The target was a bacterial DUF5615 domain-containing protein, with this sequence: MRFIIDAQLPPALARFLASLGEEAIHVLDAGLLEADDGEIWSFALDNGWVIITKDDDFQFRASVSKLYPRIVWVRVGNCSKQKLLEIFKKHWDAIKQELEAGAFLVEVI

The starting binder was this nanobody: EVQLVESGGGLVKPGGSLRLSCAASGFTVSDYVMAWFRQAPGKEREFVSAILRNGEIRYADSVKGRFTISRDNAKNSLYLQMNSLRAEDTAVYYCAAWGEEYGVISSTKSYDYWGQGTLVTVSS

Co-folded model of the target and the binder:
């Protein structure tokens, strides 16, 4: 699986996932930093990428669309970069297991 | 001393309805993410529905529109109303509670406490 991380999440998250052996890129490094949600959606759908985002707009768009990328929706609130990485370190195996089982939306809270 | 006790399981024909109950003790249900999971024979335990601390509700796609989760804070209980039951709904249904700060709603790994389960059989 390949992951694209939305602008509201830190680039360090992409690097952390890469350190676990995952293929992950932040929108900054994909040249999509100024992209709107529709552009990120189209990129992920066209290329088979999973979106990792804090934004509820992607899950809403998925709920009303016939075709949609898989989404990891990060709802942990405002926290430090360090705390966010700790949450992902602890829960990444569970997130990945849900995606591999066919979940199109995985909520982290 | 946290306990979750499910009841209301049984044998029902396809298209029928059942209401599952989960009585909680040792904690207040509104302080926890409360969920139903189910396990069919030979399969892994799978997510059915959850009600979050703030009252938001989630359903697995396979049950959406047929099942309704609710909680009654006065009775400290969780419920699952199951309508339009199908053979594939046959499983042991488990009540679960999540008290940790962070986790994944649909993952069994996020839930600290589990009941012993109640069997639902949907058969002609």
């Amino acid at each position: 699986m390949r992951f694209i991380i939305d602008a509201q999440l830190p680039p360090a998250l992409a690097r952390f996932l890469a350190s676990l052996g995952e293929e992950a890129i932040h929108v900054l490094d994909a040249g999509l930093l100024e992209a709107d949600d529709g552009e990120i959606w189209s990129f992920a759908l066209d290329n088979g990428w999973v979106i990792i985002t804090k934004d509820d707009d992607f899950q809403f768009r998925a709920s009303v669309s016939k075709l949609y990328p898989r989404i990891v929706w990060v709802r942990v609130g405002n926290c430090s970069k360090q705390k966010l990485l700790e949450i992902f370190k602890k829960h990444w195996d569970a997130i990945k297991q849900e995606l591999e089982a066919g979940a199109f939306l995985v909520e982290v809270i | 001393e946290v306990q979750l006790v499910e009841s209301g399981g049984g044998l029902v024909k396809p298209g029928g309805s059942l209401r599952l109950s989960c009585a909680a003790s040792g904690f207040t249900v509104s302080d926890y993410v409360m969920a139903w999971f189910r396990q069919a024979p030979g399969k892994e335990r799978e997510f059915v529905s959850a009600i979050l601390r703030n009252g938001e509700i989630r359903y697995a796609d396979s049950v959406k529109g047929r099942f309704t989760i609710s909680r009654d804070n006065a009775k400290n209980s969780l419920y699952l109303q199951m309508n339009s039951l199908r053979a594939e709904d046959t499983a042991v249904y488990y009540c679960a509670a999540w008290g940790e700060e962070y986790g994944v709603i649909s993952s069994t790994k996020s839930y600290d406490y589990w009941g012993q389960g109640t069997l639902v059989t949907v058969s002609s």

Every structure and every verdict on binding that follows came from computational prediction, and none was measured.

In the first step, the binder received two edits, R to H at position 58 and Y to M at position 102. R58 had formed a salt bridge with the target's E107, close to its R75. Y102 had rested against the target's V76, K83, I87 and I109, with a backbone hydrogen bond to H91. The pair was predicted to be deleterious, so the starting design remained the baseline. H58 made a hydrogen bond in place of the salt bridge, while M102 kept the packing and reached the target's C79 but lost the bond to H91. Giving up either the charge or the aromatic ring could have been the cost.

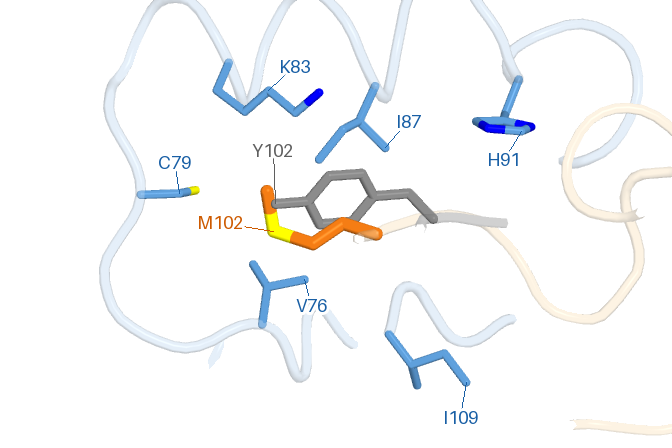
Y to M at position 102 is shown with the old side chain gray, the new one orange, and the target's V76, C79, K83, I87, H91 and I109 blue. Dashes in these pictures mark polar contacts in a single prediction; a bond that most other predictions lack is treated as absent in the text.

The second step changed E to V at position 101 and G to Y at position 103, both in CDR3. E101 had only grazed the target's I109, whereas G103 had joined that residue by a hydrogen bond between backbones. These edits were expected to reduce affinity sharply, and the binder could no longer be placed with confidence. Glycine lets two chains approach closely, so perhaps there was no room for a ring.

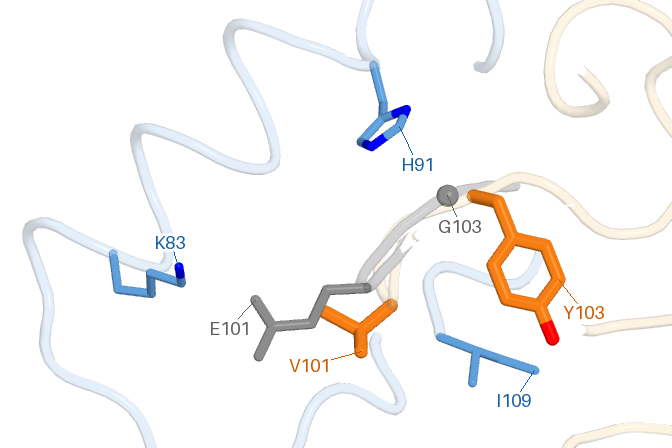
G to Y at position 103 and E to V at position 101 appear beside the target's K83, H91 and I109.

Next came R to T at position 58, W to V at position 98 and S to H at position 107. On the target, the arginine had paired with E107, the tryptophan had leaned on I109, and the serine had brushed A94 and E98. The prediction was strongly deleterious. No reliable complex emerged, so the loss of the salt bridge was only one possible cause.

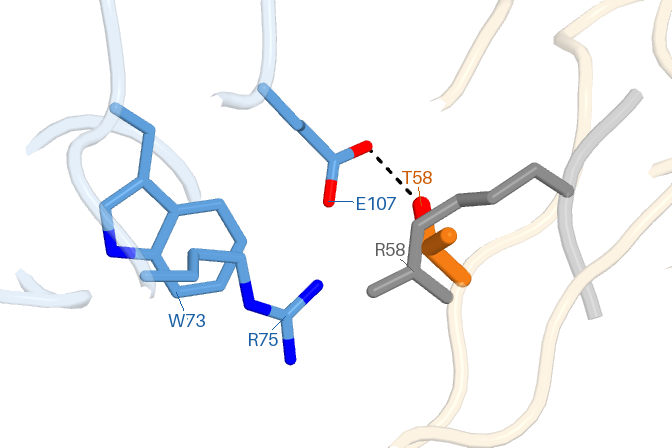
R to T at position 58 is drawn with the target's W73, R75 and E107.

Step four combined I to T at position 57, Y to F at position 102 and I to L at position 105. I57 had no lasting contact, and Y102 lay among the target's V76, K83, I87 and I109. I105 lay across the target's E107 and I109, bonded backbone to backbone with E107.

The set was expected to enhance affinity and became the baseline. F102 and L105 preserved their predecessors' contacts, and T57 stayed out of the interface. Elsewhere, the binder's E101 gained a salt bridge to the target's K83, and the binder's V104 reached the target's A94. The loop may have settled more snugly, though no single edit could take the credit.

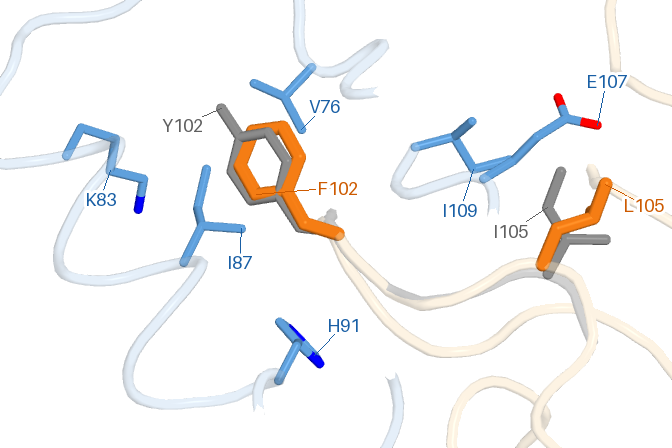
Y to F at position 102 and I to L at position 105 are shown among the target's V76, K83, I87, H91, E107 and I109.

In step five, the edits were G to L at position 103 and L to N at position 105. The old residues had made backbone bonds to the target's I109 and E107, respectively. A large loss of affinity was predicted, with no trustworthy binding arrangement. Crowding at 103, or a polar group replacing the leucine at 105, might have disrupted the pairing with the target's strand.

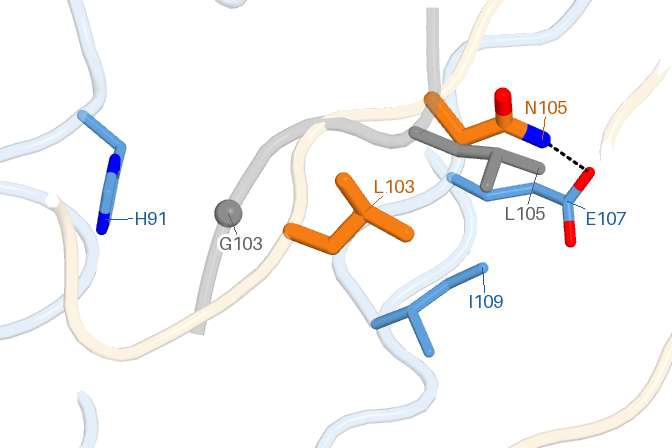
G to L at position 103 and L to N at position 105 appear with the target's H91, E107 and I109.

Step six brought G to Y at position 103, V to W at position 104 and S to R at position 107. Next to the glycine's backbone bond, V104 had nestled against A94 and I95 in a target helix, while S107 had skimmed the target's A94 and E98. This was predicted to be highly deleterious, and the binder's placement became uncertain. All three side chains had grown, plausibly beyond the space available.

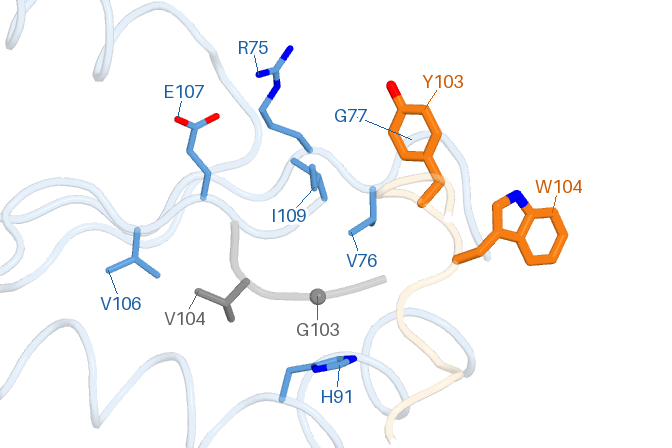
V to W at position 104 and G to Y at position 103 are overlaid on the earlier pose, near target residues including V76, H91, E107 and I109.

The seventh step made R to Y at position 58, G to L at position 103 and V to W at position 104. The originals had engaged the target's E107, its I109 backbone, and its A94 and I95, respectively. Affinity was expected to fall steeply. There was no dependable structure to inspect, but the recurring replacement of G103 made it a suspect.

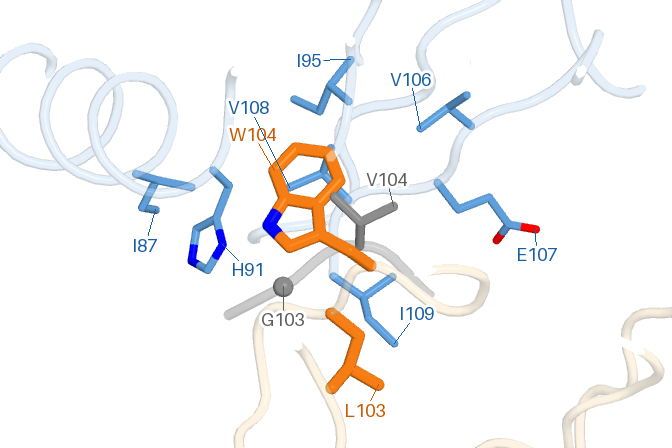
V to W at position 104 and G to L at position 103 are superimposed on the earlier pose, among target residues including I87, H91, I95 and I109.

Step eight changed F to L at position 102, G to Q at position 103 and L to D at position 105. These residues had covered the target's patch around V76 and I87 and its strand at E107 and I109. The combination was predicted to be severely deleterious and gave no credible complex. Besides the loss of glycine, an aspartate near the target's E107 could have introduced repulsion.

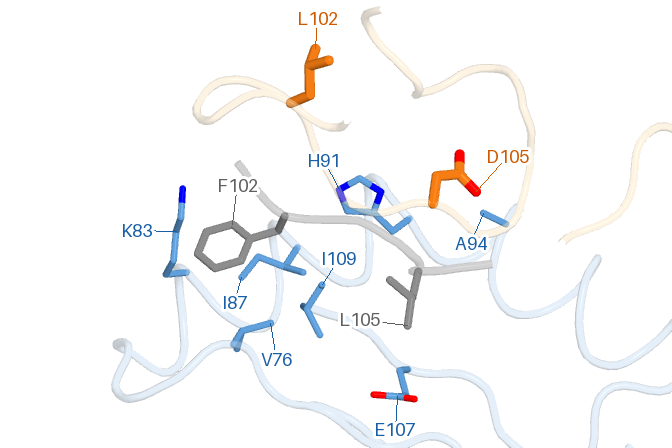
F to L at position 102 and L to D at position 105 are set on the earlier pose, with target residues including V76, I87, E107 and I109.

Step nine involved E to D at position 56 and E to Y at position 100. The glutamates had formed salt bridges with the target's R75 and K90, respectively. Together the edits were expected to reduce affinity greatly. D56 scarcely reached R75, and Y100 found no stable partner, while the binder's E101 switched from the target's K83 to K90. Aspartate is one carbon shorter than glutamate, so position 56 may have needed reach as well as charge.

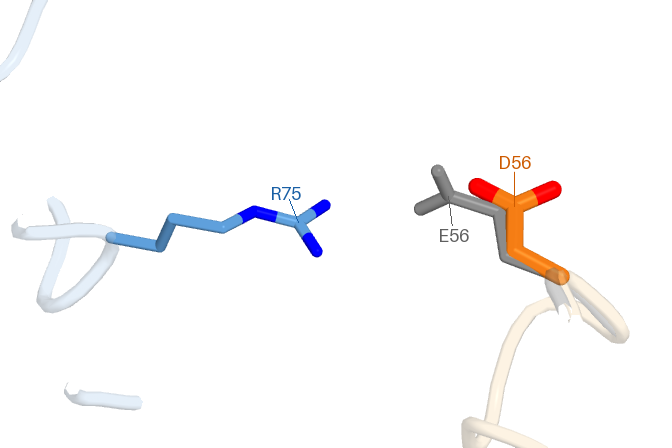
E to D at position 56 is shown beside the target's R75.

The tenth step introduced L to R at position 52, E to D at position 100 and F to Y at position 102. L52 had lightly touched the target's R75 and I109, E100 had paired with its K90, and F102 had occupied the patch around its I87. The result was predicted to be neutral, and the baseline stood. R52 pressed on I109 but sat near the like charge of R75, D100 lost the salt bridge, and Y102 kept the ring's contacts. Gains and losses may have cancelled.

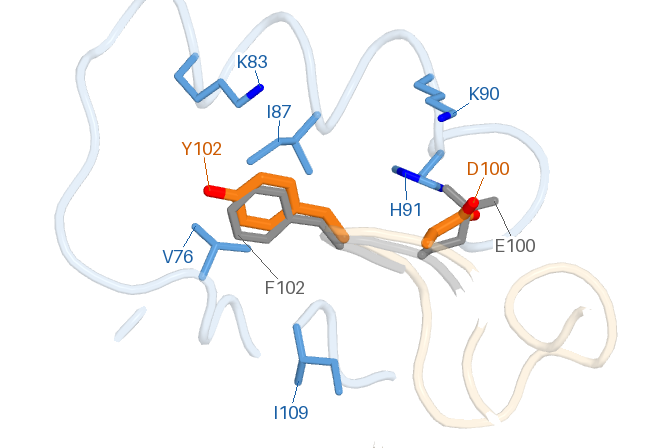
F to Y at position 102 and E to D at position 100 appear with the target's V76, K83, I87, K90, H91 and I109.

Then came W to N at position 98, E to P at position 100 and, again, F to Y at position 102. The old residues had contacted the target's I109, K90 and the I87 patch, respectively. A heavy drop in affinity was expected. Neither N98 nor P100 held a contact, although Y102 added a hydrogen bond to the backbone of the target's V76. Since tyrosine had been tolerated before, the likelier causes were a polar residue at 98 or proline constraining the loop.

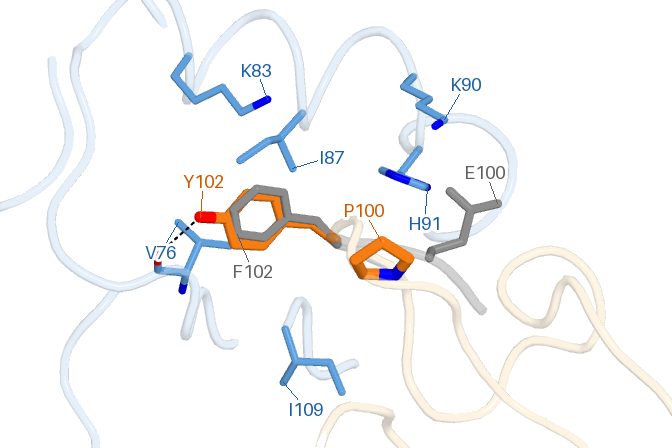
F to Y at position 102 and E to P at position 100 are drawn with the target's V76, K83, I87, K90, H91 and I109.

Step twelve made F to I at position 102, G to N at position 103 and L to H at position 105. The phenylalanine had covered the target's I87 patch, and the other two had bonded to its strand. This set was predicted to be strongly deleterious, leaving the binding mode unresolved. Even a modest side chain at 103 may have been too much, though both flanking hydrophobic residues had also changed.

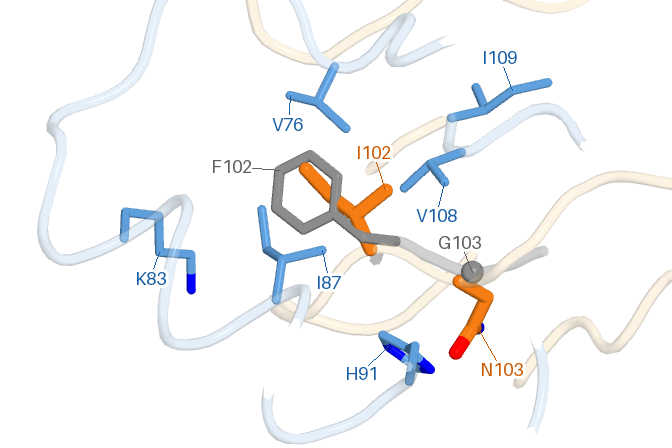
F to I at position 102 and G to N at position 103 appear among the target's V76, K83, I87, H91, V108 and I109.

Step thirteen combined G to L at position 103, V to I at position 104 and K to T at position 109. On the target, the glycine had bonded to I109, the valine had met A94 and I95, and the lysine had just reached Q97. The edits were expected to reduce affinity drastically, and no convincing complex formed. With a conservative edit at 104 and a peripheral one at 109, losing glycine was again the simplest explanation.

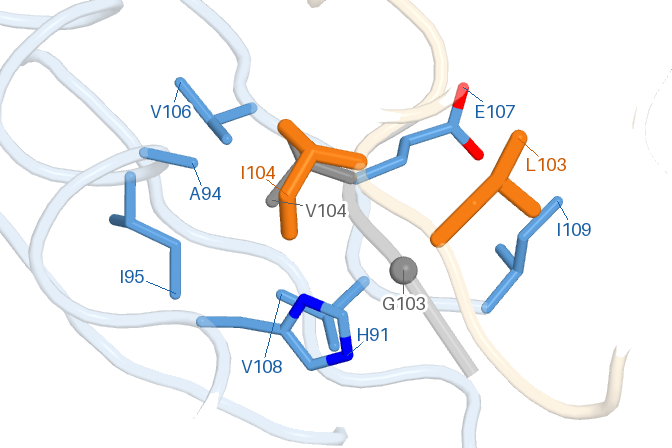
V to I at position 104 and G to L at position 103 are shown with target residues including H91, A94, I95 and I109.

In step fourteen, the edits were N to D at position 54 and W to L at position 98. N54 had no persistent partner, while W98 had lain against the target's I109. The pair was predicted to be beneficial, and both were carried forward. D54 remained out of contact, L98 only brushed I109, and the binder's S107 now rested on the target's E98. These contacts did not clearly explain the gain, but the large ring was evidently dispensable.

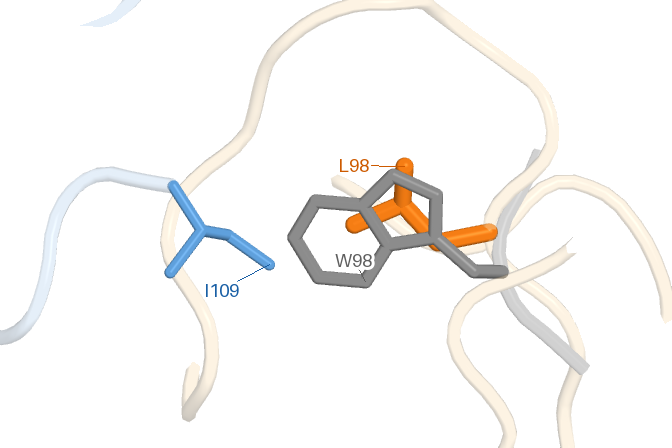
W to L at position 98 is drawn next to the target's I109.

Step fifteen changed D to S at position 31, in CDR1, and K to L at position 109. D31 had made no regular contact, and the binder's K109 by now had a hydrogen bond to the target's Q97. Affinity was expected to stay about level, so neither edit was kept. L109 settled against the target's A94, perhaps trading a polar contact for a nonpolar one of similar worth.

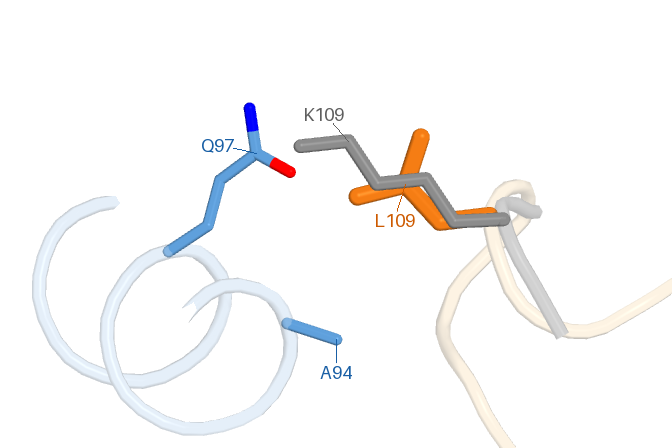
K to L at position 109 appears with the target's A94 and Q97.

Step sixteen repeated D to S at position 31 and K to L at position 109, adding E to G at position 100. On the target, the lysine had bonded to Q97 and the glutamate to K90, while the aspartate had no partner. This too was predicted to be neutral, leaving the baseline unchanged. L109 again met the target's A94, and G100 made no stable contact. Comparison with the previous step suggested that the salt bridge to K90 contributed little.

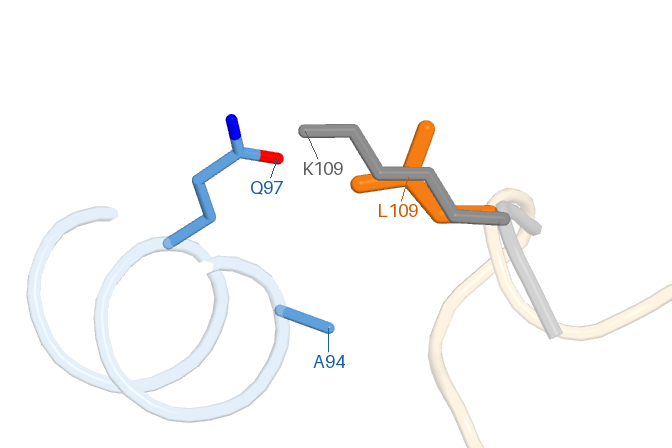
The target's A94 and Q97 are shown around the edit of K to L at position 109.

Step seventeen paired V to I at position 33 with S to H at position 106. V33 had leaned on the target's I109, and S106 had made a hydrogen bond to its E98. The effect was predicted to be severely deleterious. I33 retained the packing, but H106 lost the bond and only skimmed the target's E98, L105 and E107. The small hydroxyl probably suited that spot better, although extra bulk at 33 could also have mattered.

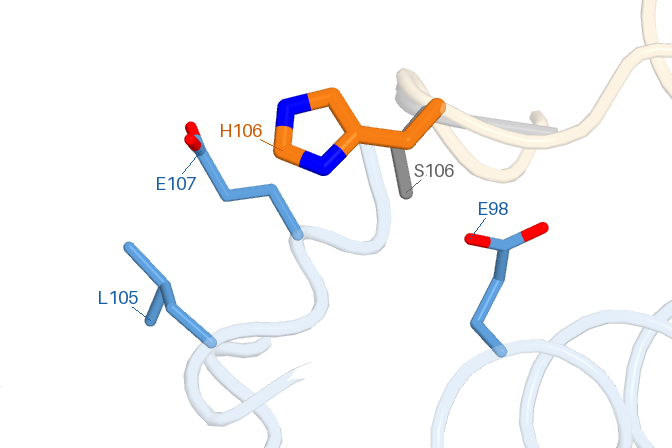
S to H at position 106 is drawn with the target's E98, L105 and E107.

Step eighteen made D to S at position 31, Y to R at position 32 and E to G at position 100. Of the old residues, only E100 had a consistent partner, the target's K90. The edits were expected to enhance affinity, and all three entered the baseline. None of the new residues held a contact. However, the binder's L98 and K109 gained packing against the target's I109 and A94, respectively, while the binder's E101 lost its bridge to K83. The benefit was probably indirect, perhaps through a shift in the loops. Relative to step sixteen, this design both added R32 and retained K109, so either could have made the difference.

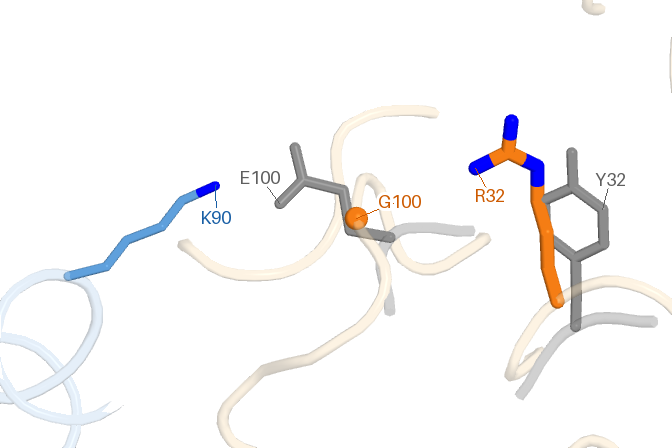
E to G at position 100 and Y to R at position 32 are shown with the target's K90.

Step nineteen changed S to R at position 106 and S to D at position 110. S106 had bonded to the target's E98, and S110 had made only glancing contact with its H91. The pair was predicted to be deleterious and was dropped. R106 hardly met E98 despite its opposite charge. D110 gained a hydrogen bond and packing with H91, but the binder's L98 lost its packing on the target's I109. As in step seventeen, losing the serine's bond was a plausible cost.

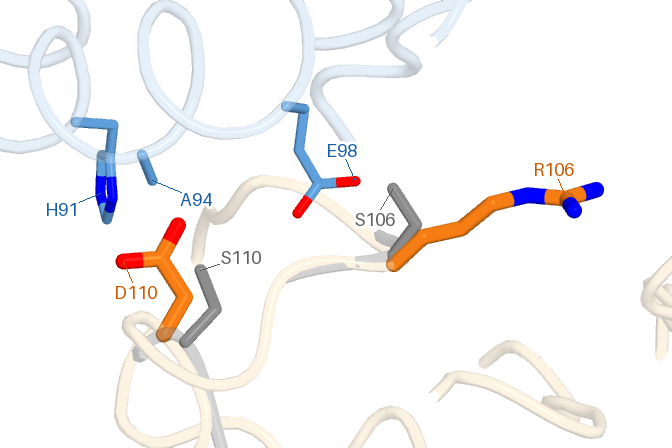
S to D at position 110 and S to R at position 106 appear beside the target's H91, A94 and E98.

The best design was therefore the one from step eighteen, carrying S31, R32, D54, T57, L98, G100, F102 and L105. Its interface was modelled with confidence, and it was predicted to bind far better than the start. Its sequence was: EVQLVESGGGLVKPGGSLRLSCAASGFTVSSRVMAWFRQAPGKEREFVSAILRDGETRYADSVKGRFTISRDNAKNSLYLQMNSLRAEDTAVYYCAALGGEFGVLSSTKSYDYWGQGTLVTVSS

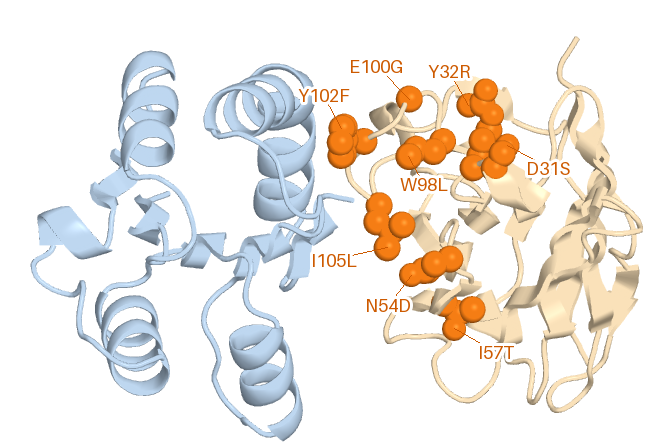
The whole final complex is shown with the target pale blue, the binder pale orange, and side chains that differ from the start as orange spheres.

So what did this target want from a binder? The predictions favored a CDR3 lying along the target's strand, with backbone bonds from binder positions 103 and 105 to the target's I109 and E107. That meant glycine at 103 and leucine or isoleucine at 105. They also favored an aromatic ring at 102 for the target's V76, K83, I87 and I109, a compact valine at 104 for its A94 and I95, and serine at 106 for its E98. Around that core, the binder's E56 and R58 supplied long, charged partners for the target's R75 and E107, while the binder's hydrophobic V33 and L98 rested on the target's I109. Binder positions 31, 100 and 109 allowed more freedom.

Above all, the predictions argued against replacing G103. Every design that did so lost its reliable placement, although each carried other edits too. With the same caution, they disfavored tryptophan at 104, polar residues at 105, large residues at 106, and shorter side chains at 56 or 58. Each predicted gain came with the backbone pairing and both CDR2 salt bridges intact.